# Mutating a minibinder against an Mth938-like domain-containing protein

The target is an Mth938-like domain-containing protein. Its binding site joins a helical surface to neighboring strands and loops, with hydrophobic side chains lying among polar and charged ones.

Target sequence: MDITPLISENKNLINGYREGKFLVNNQEYCGSIIIFPEKVIKLKESDINSKEYFESFLTEEIEILLIGTGKTRNILSSSVKSYLMEQKGLNFEFMTTGSACRTHNILISEDRFVVSYLIAI

Starting binder, a 93-residue minibinder: HPLIGRIRRLLEEIRGILAELRAAPDNEDTDDSIPDWLDAALFRAKLYRNEIERRGGLTPEEQAELDRLTAQLEEAKRELNRIIGEKEARYAQ

This is the structural model for those sequences.
């Protein structure tokens, strides 16, 4: 009997990350992106480290926010971190973009509502 | 409690990898993805803990176990940060 779980839905899985590019569901994205359950959006330079950008997309239904900060772990800015800490019920973490990609895929396989904000560097 | 069980198993995995990192020589064979994997595992444990706390209803025994596991996870995170910091200090020389 096969007991291996299957990913039965069309989810935004990250199939690759290298050289500043992401492969998400067989589509290549150059540069930084944000991945929602139903869409992938390119981040503009002005969206990087922008508290206002986080304010613009965060809703109460977003359970988990992964923040990939590039090749090394960083805290983006203190204003972004403070804003995120004020969002009750939000689980967030800053990690390398590679870590964020691995964590994203695991959580998607657990049917979690995850948004991944991924800086390409 | 099933979520407490998940945290316990994750902690065993984290401890195994930390022991591997501590035992490895200071050579170039350390896989750079291992700290990222540990980081991801620690975050998943945090998620399960937060879910347990949101649901409530633990027996005193279950609460005591969760408290012990939380302290052990925090120790594991400090050890990971120590290993990363030592590696970064070496490269800065």

Every complex here is a computed model, and every binding outcome is a prediction rather than a measurement. The binder meets the site mainly through its second helix. Each variant is built on the incumbent, the best design so far, and compared with it.

## E51R and K77I

Are E51R and K77I likely to hurt the interaction with the target? Yes, predicted binding weakens, and the starting design stays.

Binder Glu51, on the second helix, forms a salt bridge with target Arg112, while Lys77, on the third, grazes target Glu93. The variant cannot be placed reliably, so its contacts are unknown. Arginine facing arginine could turn attraction into repulsion, though removing the lysine may matter too.

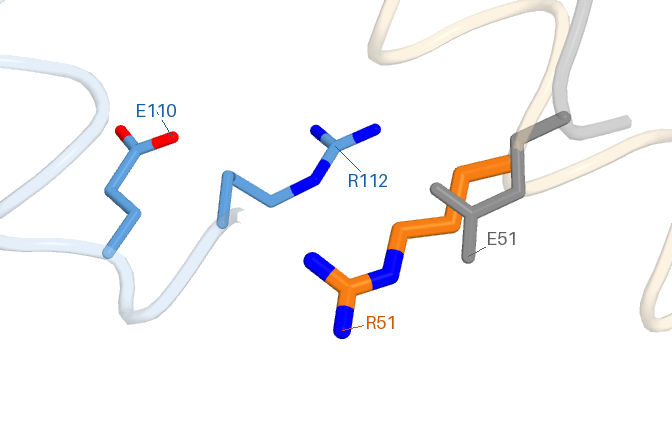
E51R near target Glu110 and Arg112, with the old side chain gray, the new one orange and target residues blue. Only one of the repeated predictions is pictured each time, with dashes for its possible hydrogen bonds; the text counts only contacts that most of the models share.

## F43Y and R54H

Is F43Y with R54H beneficial, detrimental or neutral? Neutral, by prediction, so neither is kept.

Binder Phe43 rests against target Ile64, Leu66, Asn91, Phe92, Glu93, Met95 and Thr103. Tyrosine keeps much of this packing and hydrogen-bonds to Asn91, but leaves Ile64 and Phe92. Binder Asn50 loses its own bond to Asn91, while binder Arg6 gains a salt bridge to target Glu110. His54 gives up only a glancing contact with target Glu63. Gains and losses seem to cancel.

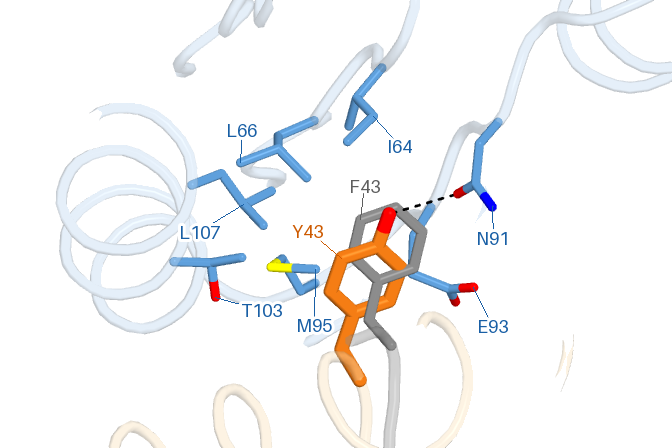
F43Y among target residues including Ile64, Leu66, Asn91 and Met95.

## D36E and L47H

Would D36E with L47H hurt the binder's grip? Yes, it is predicted to weaken greatly, and the pair is dropped.

Binder Asp36 hydrogen-bonds to target Thr96 and Ser99, and Leu47 nestles against target Ile64, Asn91 and Leu107. No dependable model of the new complex emerges. Glutamate may overreach, or polar histidine may suit leucine's largely greasy surroundings poorly.

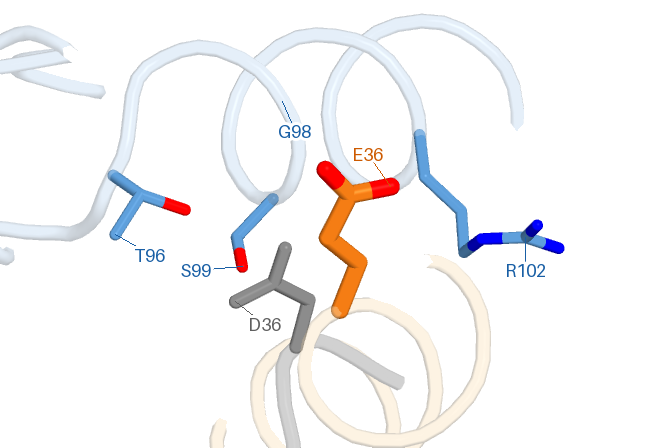
D36E beside target Thr96, Gly98, Ser99 and Arg102.

## R44A and Y48M

If the binder carried R44A and Y48M, would it bind more strongly? No, predicted binding falls sharply, and the incumbent stands.

Binder Arg44 lies against target Ile106, and Tyr48 hydrogen-bonds to target Glu110. Alanine lacks arginine's reach, and methionine lacks tyrosine's hydroxyl. Both contacts could be lost, but the variant's position is too uncertain to tell.

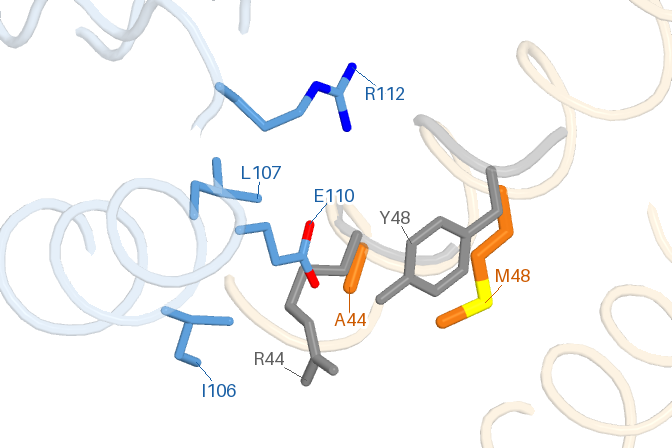
R44A and Y48M near target Ile106, Leu107, Glu110 and Arg112.

## D32E and W37R

Should we expect D32E and W37R to harm the interaction? No, they should help, and this variant becomes the incumbent.

Binder position 32 has no lasting target contact before or after. Trp37 only brushes target Ser99, whereas Arg37 lies against target Arg102. Despite their like charges, arginines can stack their flat ends. Binder Ala40 also meets Arg102, and Asp39 gains a hydrogen bond to Ser99 as Asp36 loses its backbone bond there. Better seating along the target helix may explain the gain, though neither mutation is tested alone.

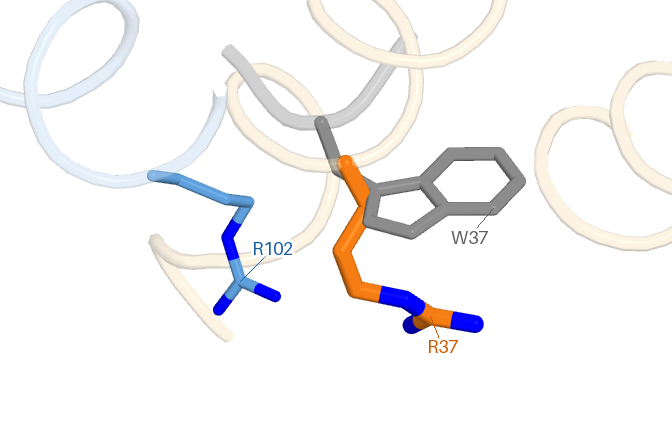
W37R beside target Arg102.

## F43H and Y48K

Which label fits F43H with Y48K: beneficial, detrimental or neutral? Strongly detrimental in the prediction, so both are discarded.

In the incumbent, binder Phe43 also reaches target Leu107, while Tyr48 now only skims target Glu110 and Arg112. The variant finds no convincing placement. A smaller, more polar ring probably fills phenylalanine's space less well, and lysine could bring positive charge too near Arg112.

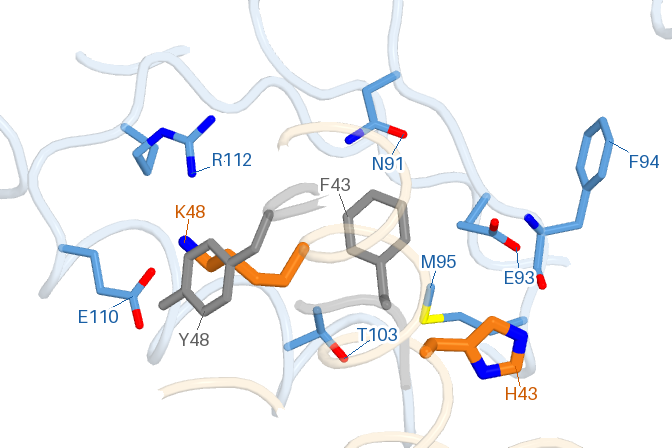
F43H and Y48K with target residues including Asn91, Met95, Glu110 and Arg112.

## D36L and F43L

Would D36L and F43L loosen the binder's hold? Yes, the modeled hold is far weaker, and neither is retained.

Leucine cannot reproduce binder Asp36's hydrogen bond to target Ser99, nor offer the broad, flat face that Phe43 presents to the target's strands. With no trustworthy structure, the cause stays open, but hydrophobicity alone may not be enough at position 43.

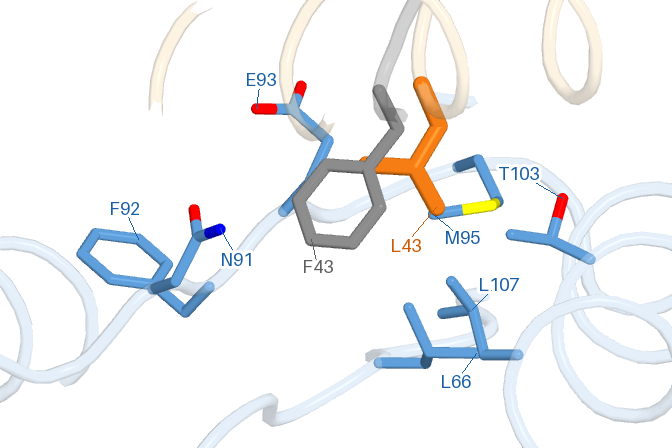
F43L among target residues including Leu66, Phe92, Met95 and Leu107.

## S33P and A41D

With S33P and A41D, would binding get stronger? No, it is expected to stay about the same, so the incumbent remains.

Binder Ser33 just touches target Arg102, and proline makes no lasting contact. Position 41 stays clear of the target either way. Nearby, Arg102 trades binder Arg37 and Ala40 for Asp36, and target Met95 trades binder Phe43 for Asp39, apparently with little net effect.

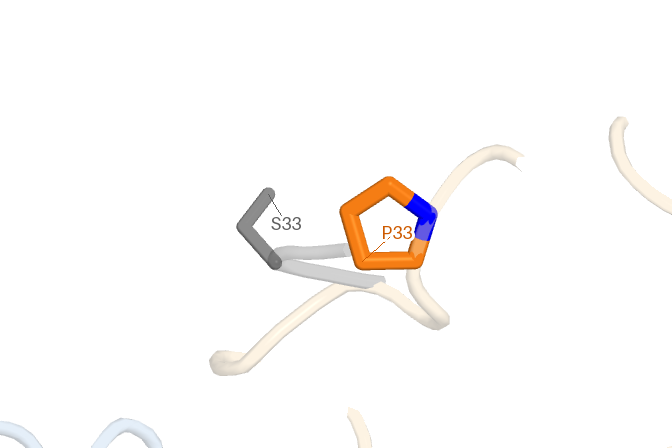
S33P with the old binder laid onto the new pose and no target residue close enough to draw.

## R55E and E88Q

Are R55E and E88Q likely to damage the interaction? No, the predicted interaction hardly changes, and they are set aside.

One reverses a charge on the binder's second helix, and the other removes a charge on its third. Neither position holds a target contact before or after, which probably explains the indifference.

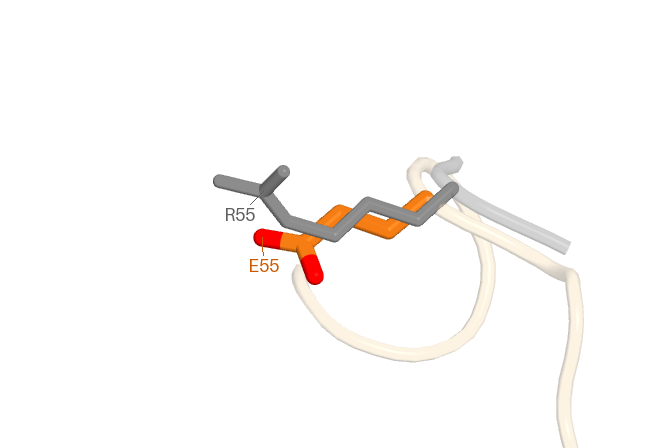
R55E, with no target residue near enough to draw.

## D39E and L47Y

Would you call D39E with L47Y beneficial, detrimental or neutral? The prediction is severely detrimental, and the incumbent holds.

Binder Asp39 bridges to target Arg73 and hydrogen-bonds to target Ser99. Glutamate preserves the charge but moves it outward. Tyrosine, meanwhile, puts a bulky ring where Leu47 fits against target Ile64 and Leu107. Either could spoil the fit, and the model is too uncertain to separate them.

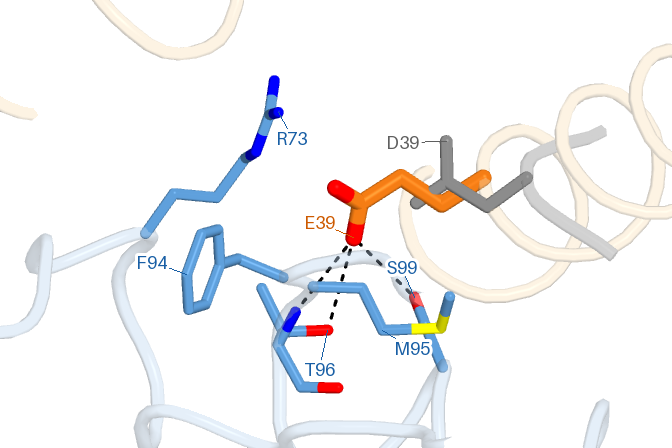
D39E near target Arg73, Met95, Thr96 and Ser99.

## R8E and D36A

Would R8E and D36A weaken the grip? No, they are predicted to improve it, and both enter the incumbent.

Binder position 8, on the first helix, has no lasting target contact either way. Ala36 gives up aspartate's hydrogen bond to target Ser99 and sits against both Ser99 and Arg102. Binder Lys77 gains a salt bridge to target Glu93, and Leu47 reaches target Arg112. That hydrogen bond seems dispensable, and a small side chain may settle more comfortably here, although R8E could contribute.

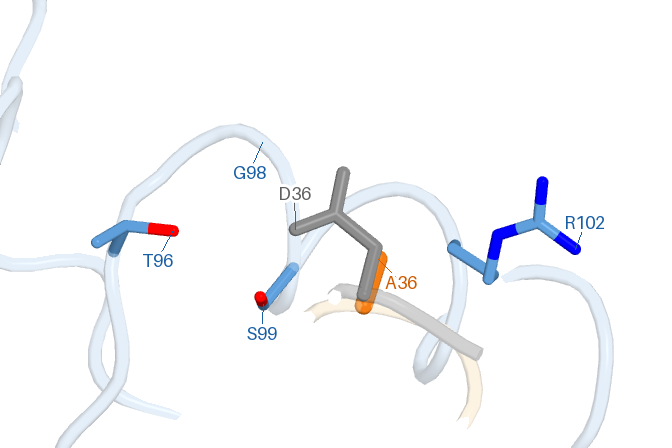
D36A beside target Thr96, Gly98, Ser99 and Arg102.

## A36V and R44Q

If we add A36V and R44Q, does binding strengthen? No, computed binding weakens, so Ala36 and Arg44 stay.

Binder Val36 retains alanine's neighbors and adds target Gly98. Gln44 rests on target Ile106 but replaces arginine's salt bridge to target Glu110 with a hydrogen bond. The lost charge pair is a plausible cost, as is branched valine's poorer fit in a helix.

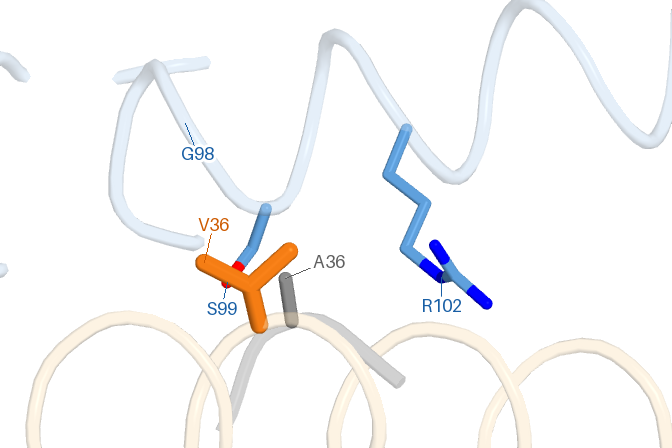
A36V against target Gly98, Ser99 and Arg102.

## Y48H and Q63R

Is the interaction likely to suffer from Y48H and Q63R? No, it is predicted to benefit, giving a new incumbent.

Binder His48 grazes target Arg112 just as tyrosine does, and position 63, on the third helix, has no steady partner on the target before or after. The contacts do not explain this gain.

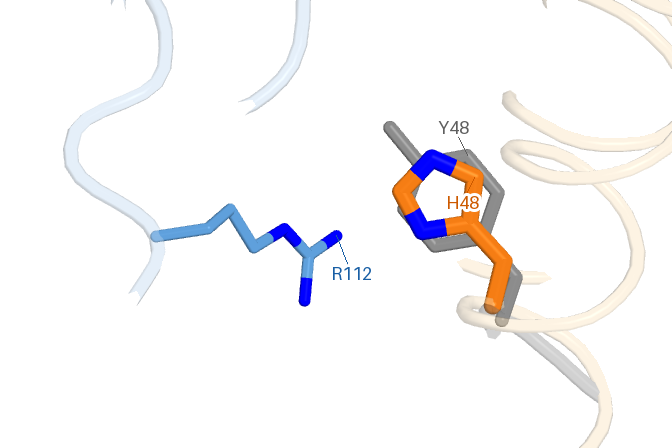
Y48H near target Arg112.

## P35D and L47W

Is P35D with L47W best described as beneficial, detrimental or neutral? Detrimental, by a large predicted margin, and both are rejected.

Binder Pro35 lightly touches target Arg73 and Ser99, while Leu47 fits among target Ile64, Asn91, Leu107 and Arg112. The variant has no reliable docked position. Histidine, tyrosine and tryptophan at 47 all accompany steep losses, suggesting a space that suits leucine better than rings, though each comes with another mutation.

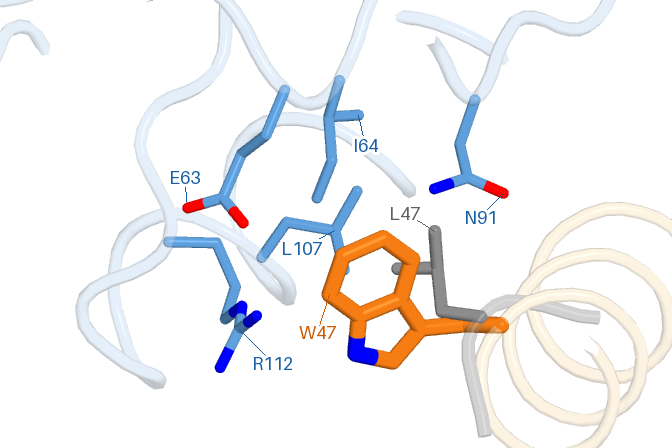
L47W among target Glu63, Ile64, Asn91, Leu107 and Arg112.

## A71G and N81D

Would A71G and N81D hurt the binder's hold? No, predicted binding holds steady, and the incumbent is unchanged.

Both sit on the binder's third helix, with position 71 out of contact. Aspartate at 81 could in principle pair with target Arg73, yet it only brushes it, as asparagine does. Binder Lys77 loses its bridge to target Glu93 without evident cost.

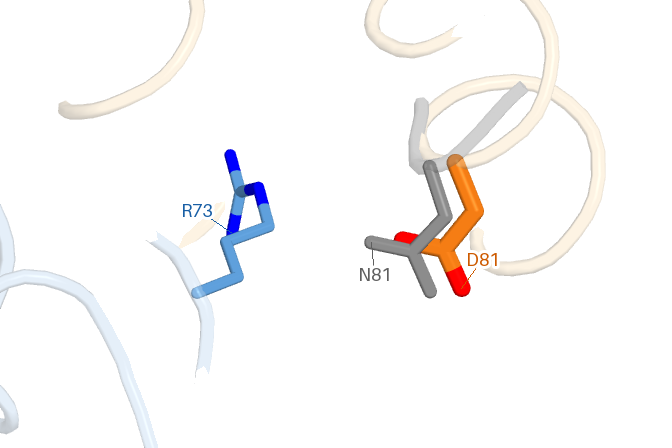
N81D near target Arg73.

## R44L and K46G

Would a binder carrying R44L and K46G bind more tightly? No, it is expected to bind more weakly, so neither goes forward.

Binder Leu44 preserves the packing on target Ile106 but loses the salt bridge to Glu110. Gly46 loses lysine's bridge to target Glu93 and its hydrogen bond to the backbone of target Phe92. Binder Leu47 also slips off target Leu107. The missing charge pairs probably matter, and glycine may loosen the helix.

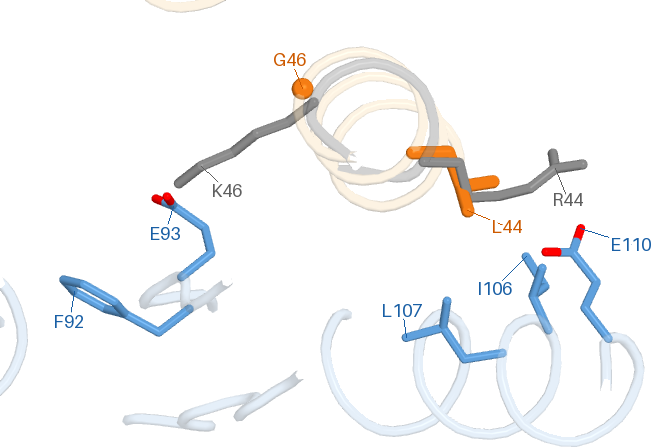
R44L and K46G with target Phe92, Glu93, Ile106, Leu107 and Glu110.

## L38A and E88Q

Are L38A and E88Q likely to impair the interaction? No, the prediction improves, and both are adopted.

Neither binder position holds a target contact before or after. However, binder Asn81 now hydrogen-bonds to target Arg73, and Ile84 leans against it, perhaps because the third helix shifts. E88Q is neutral alongside R55E, which hints at L38A, but that comparison uses a different incumbent and cannot settle the credit.

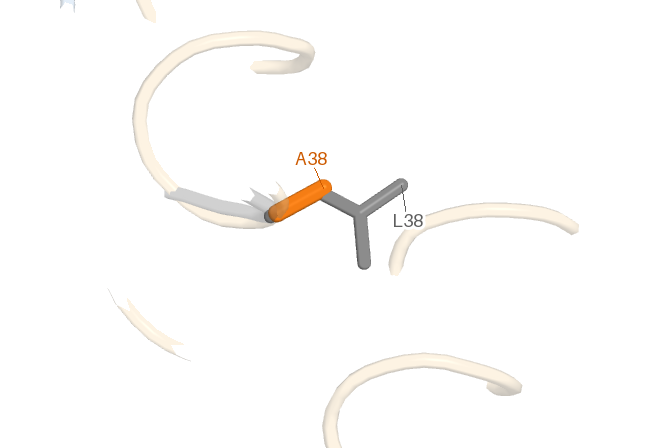
L38A, with no target residue close enough to show.

## The resulting design

This last incumbent is the best overall, carrying R8E, D32E, D36A, W37R, L38A, Y48H, Q63R and E88Q. Its predicted binding is far better than the starting design's, and its interface is modeled with confidence.

Final sequence: HPLIGRIERLLEEIRGILAELRAAPDNEDTDESIPARADAALFRAKLHRNEIERRGGLTPEERAELDRLTAQLEEAKRELNRIIGEKQARYAQ

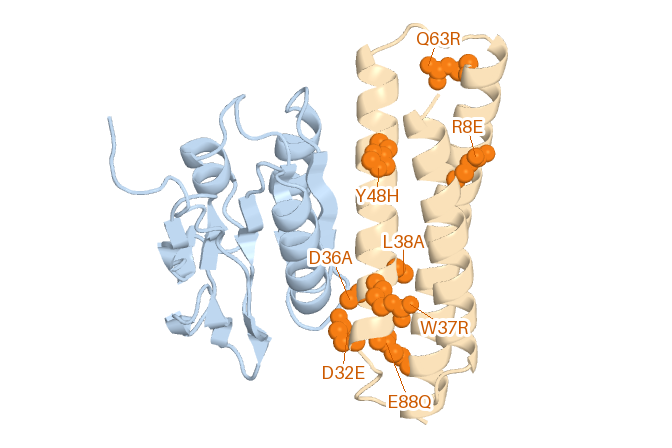
The final complex, with the target pale blue, the binder pale orange and side chains that differ from the start as orange spheres.

## What does this target want from a binder?

The predictions favor a helix with a hydrophobic center. Binder Phe43 spreads across the target's strands toward Thr103 and Leu107, with tyrosine apparently tolerated, and Leu47 fits against target Ile64 and Leu107. Small alanines at binder positions 36 and 40 lie against the target helix, with Arg37 beside target Arg102.

Around that center, the models favor matched polar partners: binder Asp39 with target Arg73 and Ser99, Arg44 with target Glu110, Lys46 with target Glu93, and Asn50 with target Asn91. The binder's third helix adds Lys77 at Glu93, and Asn81 and Ile84 at Arg73.

Since mutations come in pairs, the cautions are inferences. The predictions disfavor rings at binder position 47, histidine or leucine at 43, glutamate at 39, glutamate, leucine or valine at 36, loss of positive charge at 44 or 46, and arginine at 51 opposite target Arg112.